# Minibinder mutations at the surface of SdhE

The target is the FAD assembly factor SdhE from Commensalibacter.

Target sequence: MDQKENMMDLEIRKRRVLYQANHRGTYEADLMIGRFASEYVPAMDEQELDVLEHIMSFDDADLTLWLTGFKEIPTSLNSPMIQKMCDFAKTIHSKA

Starting binder sequence: PEREALARFLKRQAERDPEIRRNVVRRAADAVLELRRTGDFRGLSLIAIAALRLARDFPDEVLRELRQ

The two are predicted to dock like this:
Amino acid sequence: MDQKENMMDLEIRKRRVLYQANHRGTYEADLMIGRFASEYVPAMDEQELDVLEHIMSFDDADLTLWLTGFKEIPTSLNSPMIQKMCDFAKTIHSKA
Amino acid sequence: PEREALARFLKRQAERDPEIRRNVVRRAADAVLELRRTGDFRGLSLIAIAALRLARDFPDEVLRELRQ
Repeated sequence: MDQKENMMDLEIRKRRVLYQANHRGTYEADLMIGRFASEYVPAMDEQELDVLEHIMSFDDADLTLWLTGFKEIPTSLNSPMIQKMCDFAKTIHSKA
Repeated sequence: PEREALARFLKRQAERDPEIRRNVVRRAADAVLELRRTGDFRGLSLIAIAALRLARDFPDEVLRELRQ
């Protein structure tokens, strides 16, 4: 496979993921998912993107509750990626 | 703005789901106790501040939890 074509496919995929993460439709989901993706997606490989996209396929209400710790994360989603997202959510501070 | 949006979301979820409500109440009580011990709200995360705001929305339940 041509390395140039592979880099373009990955770049296109990252742009799509960033768009989807930042256009969730609620302020809280854009805040937690969108800002996380903006920080970490540029450096992700394909395997990491596979995991993130799977997590992002769930409802925003469930995602917000899981990432804030108000609902237990299903065992099937327990991964280093979702834990990193939880850790990121904890670092979001209200700034005056 | 961010803490208000999260607090409104959590309130809506707690009104619809008793388990979420119990978790919200517990976390709100924990945030009150932490603030009382440290006296410093500036180190609180967005999540903790949202929980503190919810103490005003579920005051009797938070008071009952604090009596534990």

All structures here are computer models, and every effect on binding is predicted from them rather than measured.

## The loop before helix 3

The first mutant is R42->E, in the binder loop leading into helix 3, and predicted binding is stronger. Neither side chain holds a steady contact with the target, though binder R27 gains a hydrogen bond to the backbone of target T68. The charge reversal may suit the lysine-bearing tail of SdhE, but no direct contact shows that here. E42 joins the baseline, the design each new mutant is built on and compared with.

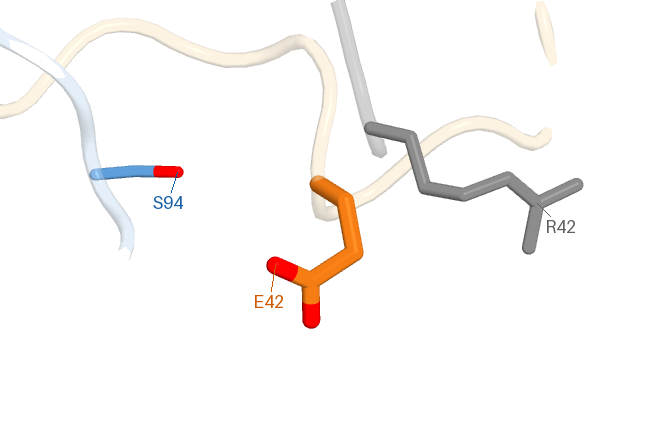
R42->E near target S94, with the old side chain gray, the new one orange and target residues blue. Only one of the repeated predictions is pictured each time, with dashes for its possible hydrogen bonds; only those that persist from model to model count as bonds in the text.

L44->Q, in the same loop, also strengthens predicted binding. The leucine only grazes target S94 and the glutamine only grazes target H93, while binder R3 picks up a hydrogen bond to target S94. Such light contacts do not establish a cause. Q44 is carried forward.

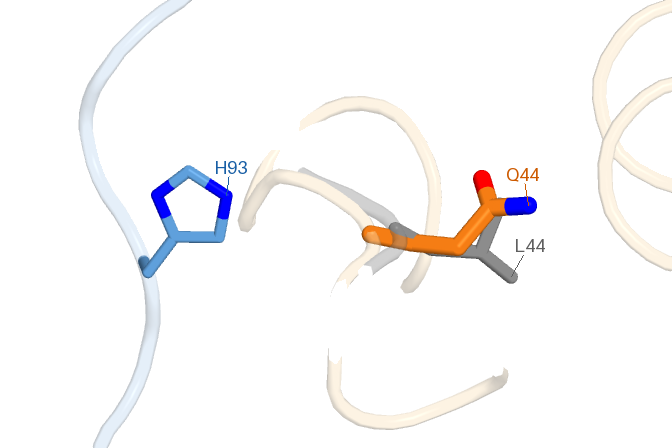
L44->Q beside target H93.

## Helices 1 and 3

With A5->P in binder helix 1, predicted binding is weaker. The alanine rests against target Y27, whereas the proline just brushes target E28. Binder R3 trades its hydrogen bond to target S94 for contacts with target Y27 and D30, and binder E2 and L46 both leave target L31. Proline lacks an amide hydrogen and restricts the backbone, so it probably changes how the helix sits. A5 stays.

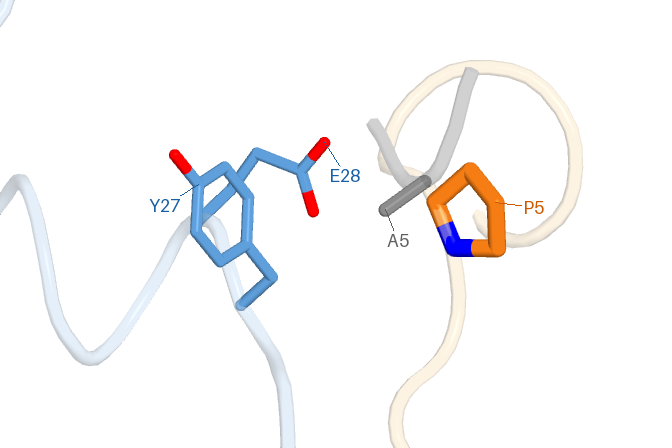
A5->P with target Y27 and E28.

I47->R, in binder helix 3, weakens predicted binding. The isoleucine nestles among target T68, F70 and A89. Arginine keeps T68, reaches target K90 and H93, and hydrogen bonds to H93 and the backbone of target L67 and T68, but gives up F70 and A89. The new polar contacts apparently do not repay the lost nonpolar packing, and the baseline keeps I47.

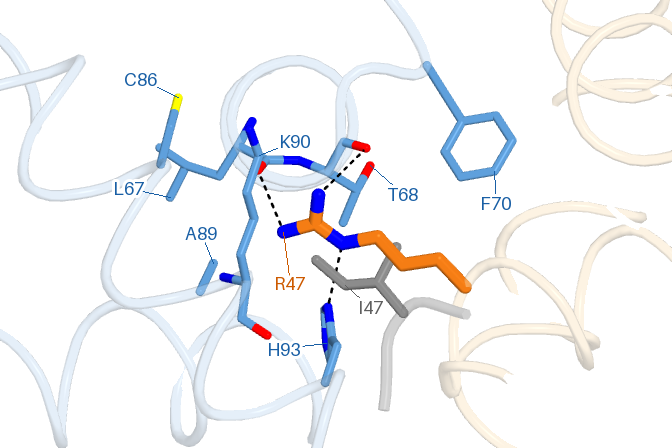
I47->R among target L67, T68, F70, A89, K90 and H93.

For I47->V, predicted binding is much weaker. Valine is one carbon shorter, and it still meets target T68 and F70 but no longer reaches A89. With no other contact changing, the likely lesson is that hydrophobic character alone is insufficient here: the side chain also has to span the site.

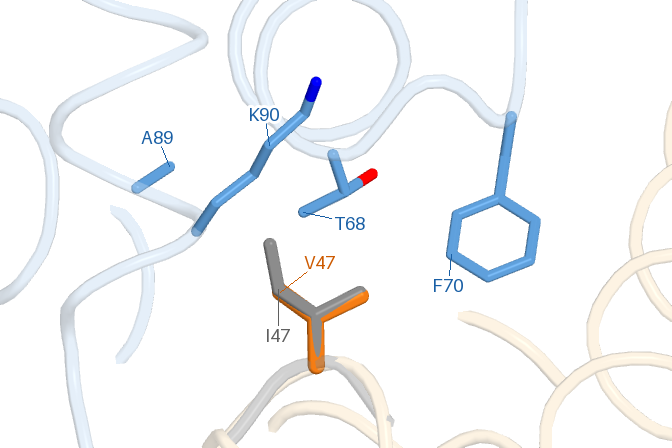
I47->V with target T68, F70, A89 and K90.

R3->S/I20->W/I47->Y puts a mutation in each binder helix and makes predicted binding much weaker. In the baseline, R3 hydrogen bonds to target S94, I20 lies against target L65 and K71, and I47 fills the site beside target F70. The mutant cannot be placed reliably on the target, so its contacts are unknown. The large aromatic rings may crowd the interface, but no single mutation can be blamed.

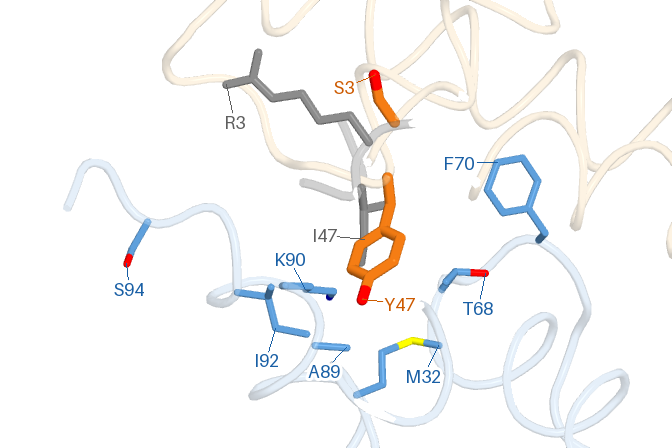
I47->Y and R3->S, with target residues including M32, T68, F70, A89 and S94.

## Contacts around the target's tail and F70

Combining a helix 1 mutation with two in the loop, R3->S/E42->H/S45->Y gives much weaker predicted binding. Serine loses the hydrogen bonds R3 makes to target S94, and histidine, like E42, has no lasting partner. Binder S45 skims target K90, I92 and H93, while the tyrosine skims only K90. Lost hydrogen bonds, lost negative charge and added bulk could each contribute.

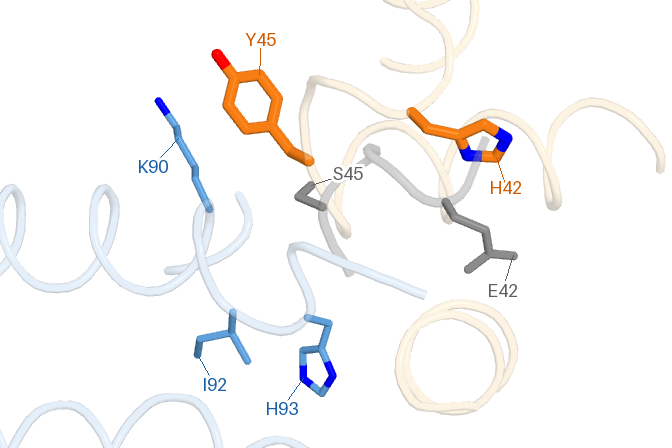
S45->Y and E42->H near target K90, I92 and H93.

F9->M/G43->A/I47->Q, spread over helix 1, the loop and helix 3, weakens predicted binding sharply. The F9 ring covers target E28, A61, T64 and L65, and methionine retains only T64 and L65. Alanine loses the hydrogen bond from the G43 backbone to target H93. Glutamine brings a polar amide beside target F70 and touches K90 instead of A89. Each is a plausible cost, and this mutant cannot separate them.

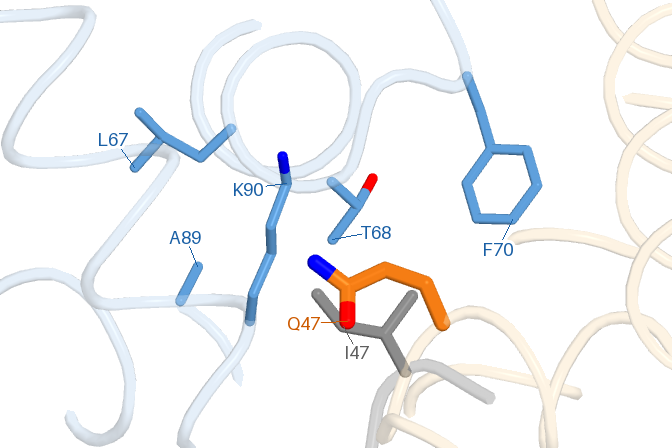
I47->Q with target L67, T68, F70, A89 and K90.

The single loop mutation S45->I leaves predicted binding much weaker. Serine sits at the very edge of target K90, I92 and H93, and with isoleucine the modelled binding arrangement becomes uncertain. The loop may need a small or polar residue where it enters helix 3, which would also fit the mutant containing Y45.

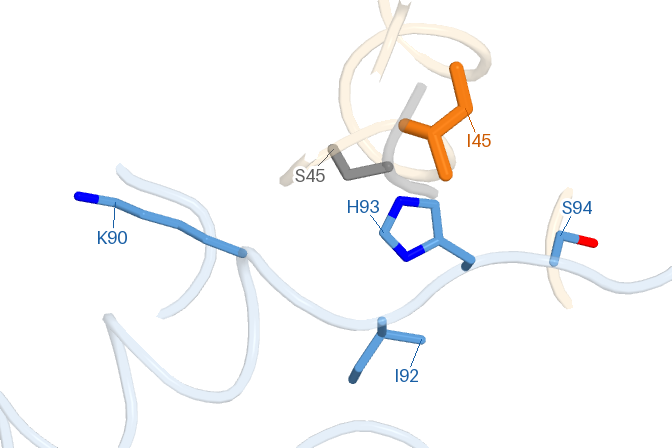
S45->I laid onto the earlier design's pose, with target K90, I92, H93 and S94.

With R3->Y/N23->E/R53->F, one mutation per helix, predicted binding is essentially unchanged. Tyrosine drops the hydrogen bonds from R3 to target S94. Glutamate stays against target F70 but loses the asparagine's hydrogen bond to its backbone, and binder position 53 has no steady contact either way. Binder Q44 and I49 gain contacts with target S94, which may compensate. The baseline stays, though R3 and N23 look replaceable in this combination.

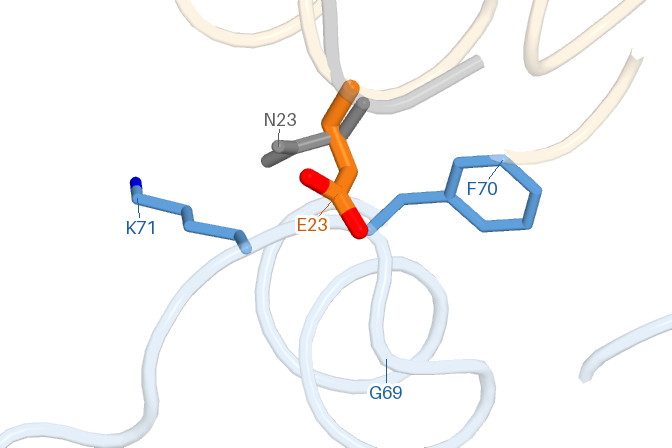
N23->E beside target G69, F70 and K71.

Back in the loop, E42->I makes predicted binding much weaker. Neither residue steadily engages the target, and the only contact lost is between binder A5 and target Y27, which hardly explains so large an effect. Glutamate outranks both arginine and isoleucine here, suggesting that its negative charge matters, and it is kept.

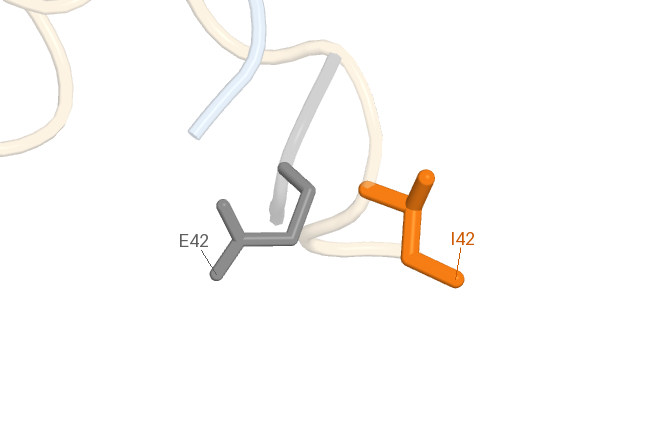
E42->I, with no target residue close enough to be drawn.

## Helix 2 and the loop facing S94

I20->V/Q44->L/I49->F changes helix 2, the loop and helix 3, and predicted binding is much stronger. Valine keeps the isoleucine's contacts with target L65 and K71. Where Q44 only grazes target H93, L44 hydrogen bonds through its backbone to target S94. F49 also leans on S94, whereas I49 has no steady partner.

Elsewhere, binder D17 gains a salt bridge with target K71 and binder L6 meets target E28, while packing on target L31 and a hydrogen bond from binder R3 to target S94 are lost. A closer fit to the target's tail may explain the gain, but the credit belongs to the set, especially since glutamine outranks leucine at position 44 in the earlier background. All three mutations enter the baseline.

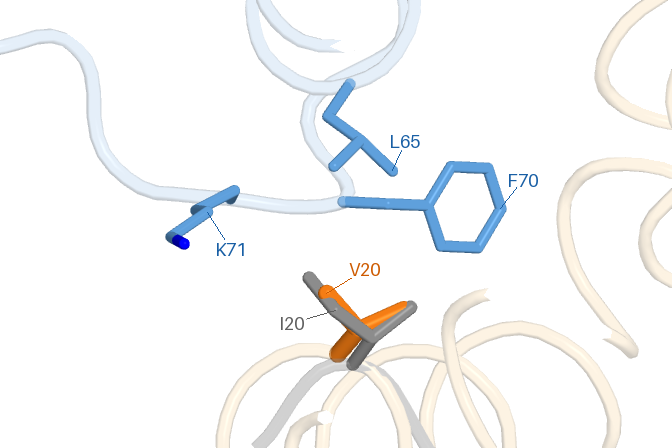
I20->V with target L65, F70 and K71.

Applying V20->I to this baseline leaves predicted binding about the same. Both side chains lie against target L65 and K71, although the mutant loses the contacts of binder D17 and E19 with target K71 and E72. Either residue seems to serve, which points to positions 44 and 49, singly or together, as the source of the preceding gain. V20 is retained.

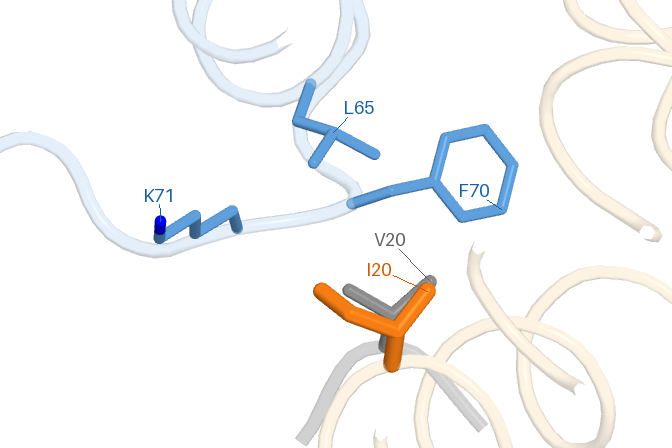
V20->I with target L65, F70 and K71.

After L44->V in the loop, predicted binding is much weaker. The backbone hydrogen bonds to target S94 disappear, and valine only brushes target A96. Binder L46 and I47 gain contacts with target H93, suggesting that the tail settles differently. Unlike leucine and glutamine, valine branches right next to the backbone, which may disfavor the loop shape this site needs. L44 stays.

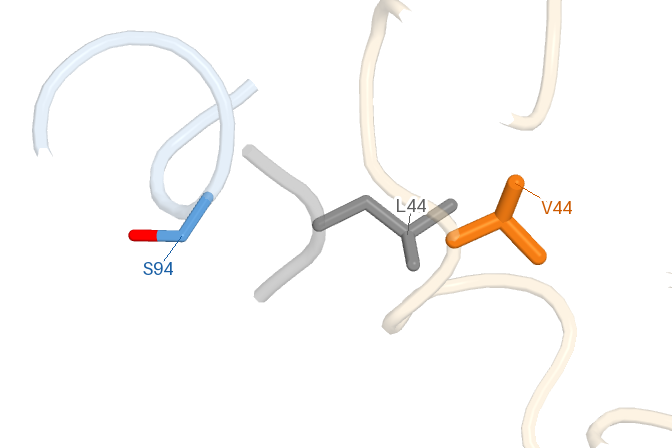
L44->V beside target S94.

## The helical face over target T68 to E72

Q13->A/G43->N/I47->S, in helix 1, the loop and helix 3, gives weaker predicted binding. Alanine still touches target L65 as the glutamine does, and asparagine loses the glycine's faint contact with target H93. Serine keeps target T68 and F70 but falls short of A89 and K90. Binder F41 and E42 make new contacts with the target's tail, apparently without offsetting the losses, and the baseline is unchanged.

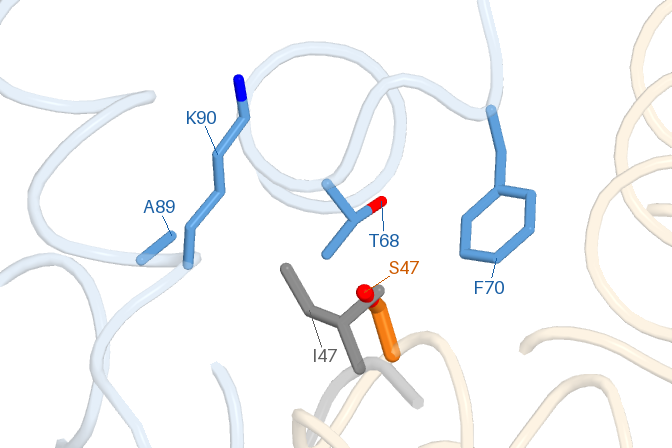
I47->S with target T68, F70, A89 and K90.

For R3->K/L6->V/E19->D, in helices 1 and 2, predicted binding is much weaker. Lysine hardly reaches target S94, on which R3 rests. Valine leaves the leucine's place against target E28 and T68 and merely skims L31 and M32. Aspartate loses the glutamate's packing on target K71 and its hydrogen bond to the backbone of target E72, and binder D17 and V20 also let go of K71. Each mutation keeps the chemical class but shortens the side chain, so lost reach is a reasonable inference for the set.

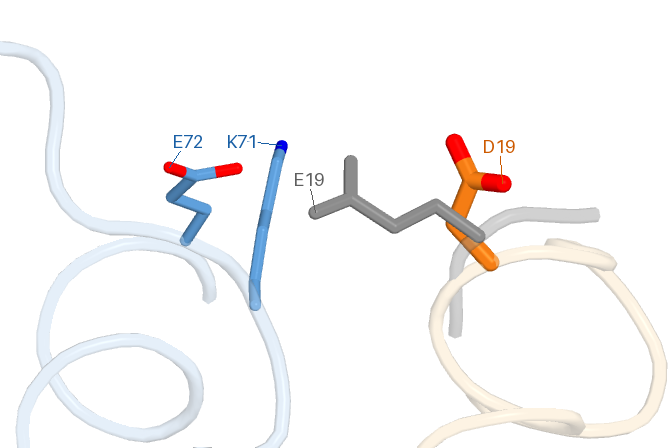
E19->D near target K71 and E72.

On its own, I47->S in helix 3 weakens predicted binding. Serine again misses target A89 and K90, and binder L6 loses target E28 and T68. This mutation could therefore account for the decline of the triple mutant containing it. The contacts do not explain why serine costs less than valine, though the two are compared with different baselines. I47 remains.

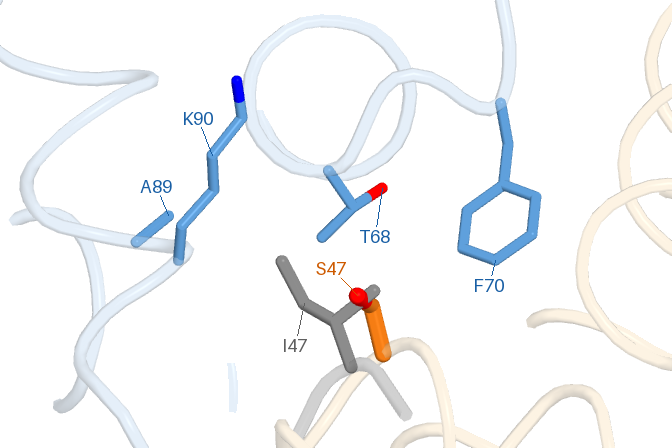
I47->S as a single mutation, with target T68, F70, A89 and K90.

## What SdhE wants from a binder

The best design overall carries I20->V/R42->E/I49->F relative to the start, with position 44 back at leucine. Its predicted binding is much stronger than the starting binder's, and its interface is modelled with confidence.

Final binder sequence: PEREALARFLKRQAERDPEVRRNVVRRAADAVLELRRTGDFEGLSLIAFAALRLARDFPDEVLRELRQ

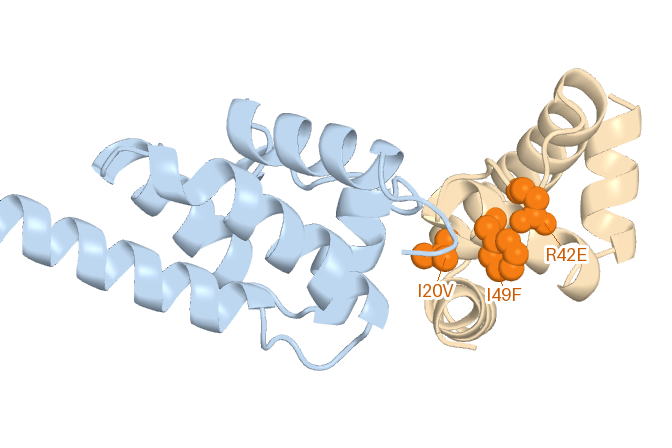
The final complex, with the target pale blue, the binder pale orange and the side chains from I20->V/R42->E/I49->F as orange spheres.

The predictions favor a largely nonpolar face over target L65, T68 and F70. Binder F9 and V20 cover L65, binder L6 meets T68, and binder L10, V24 and I47 gather around F70, while N23 and R27 hydrogen bond to the nearby target backbone. The clearest preference is isoleucine at binder position 47, the only residue tried there that is seen to reach target A89. Position 20 accepts valine or isoleucine.

Along the target's tail, from I92 to K95, the predictions favor backbone hydrogen bonds from binder positions 42, 44 and 46. The preferred side chains are glutamate at 42, which forms a salt bridge with target K95 in the final model, serine at 45, and leucine at 44 together with phenylalanine at 49.

They disfavor proline at binder position 5, isoleucine at 42 or 45, valine at 44, and shorter or polar residues at 47, as well as shortening positions 3, 6 and 19 together. Conservative mutations deserve particular care, since several of the largest predicted losses come from them.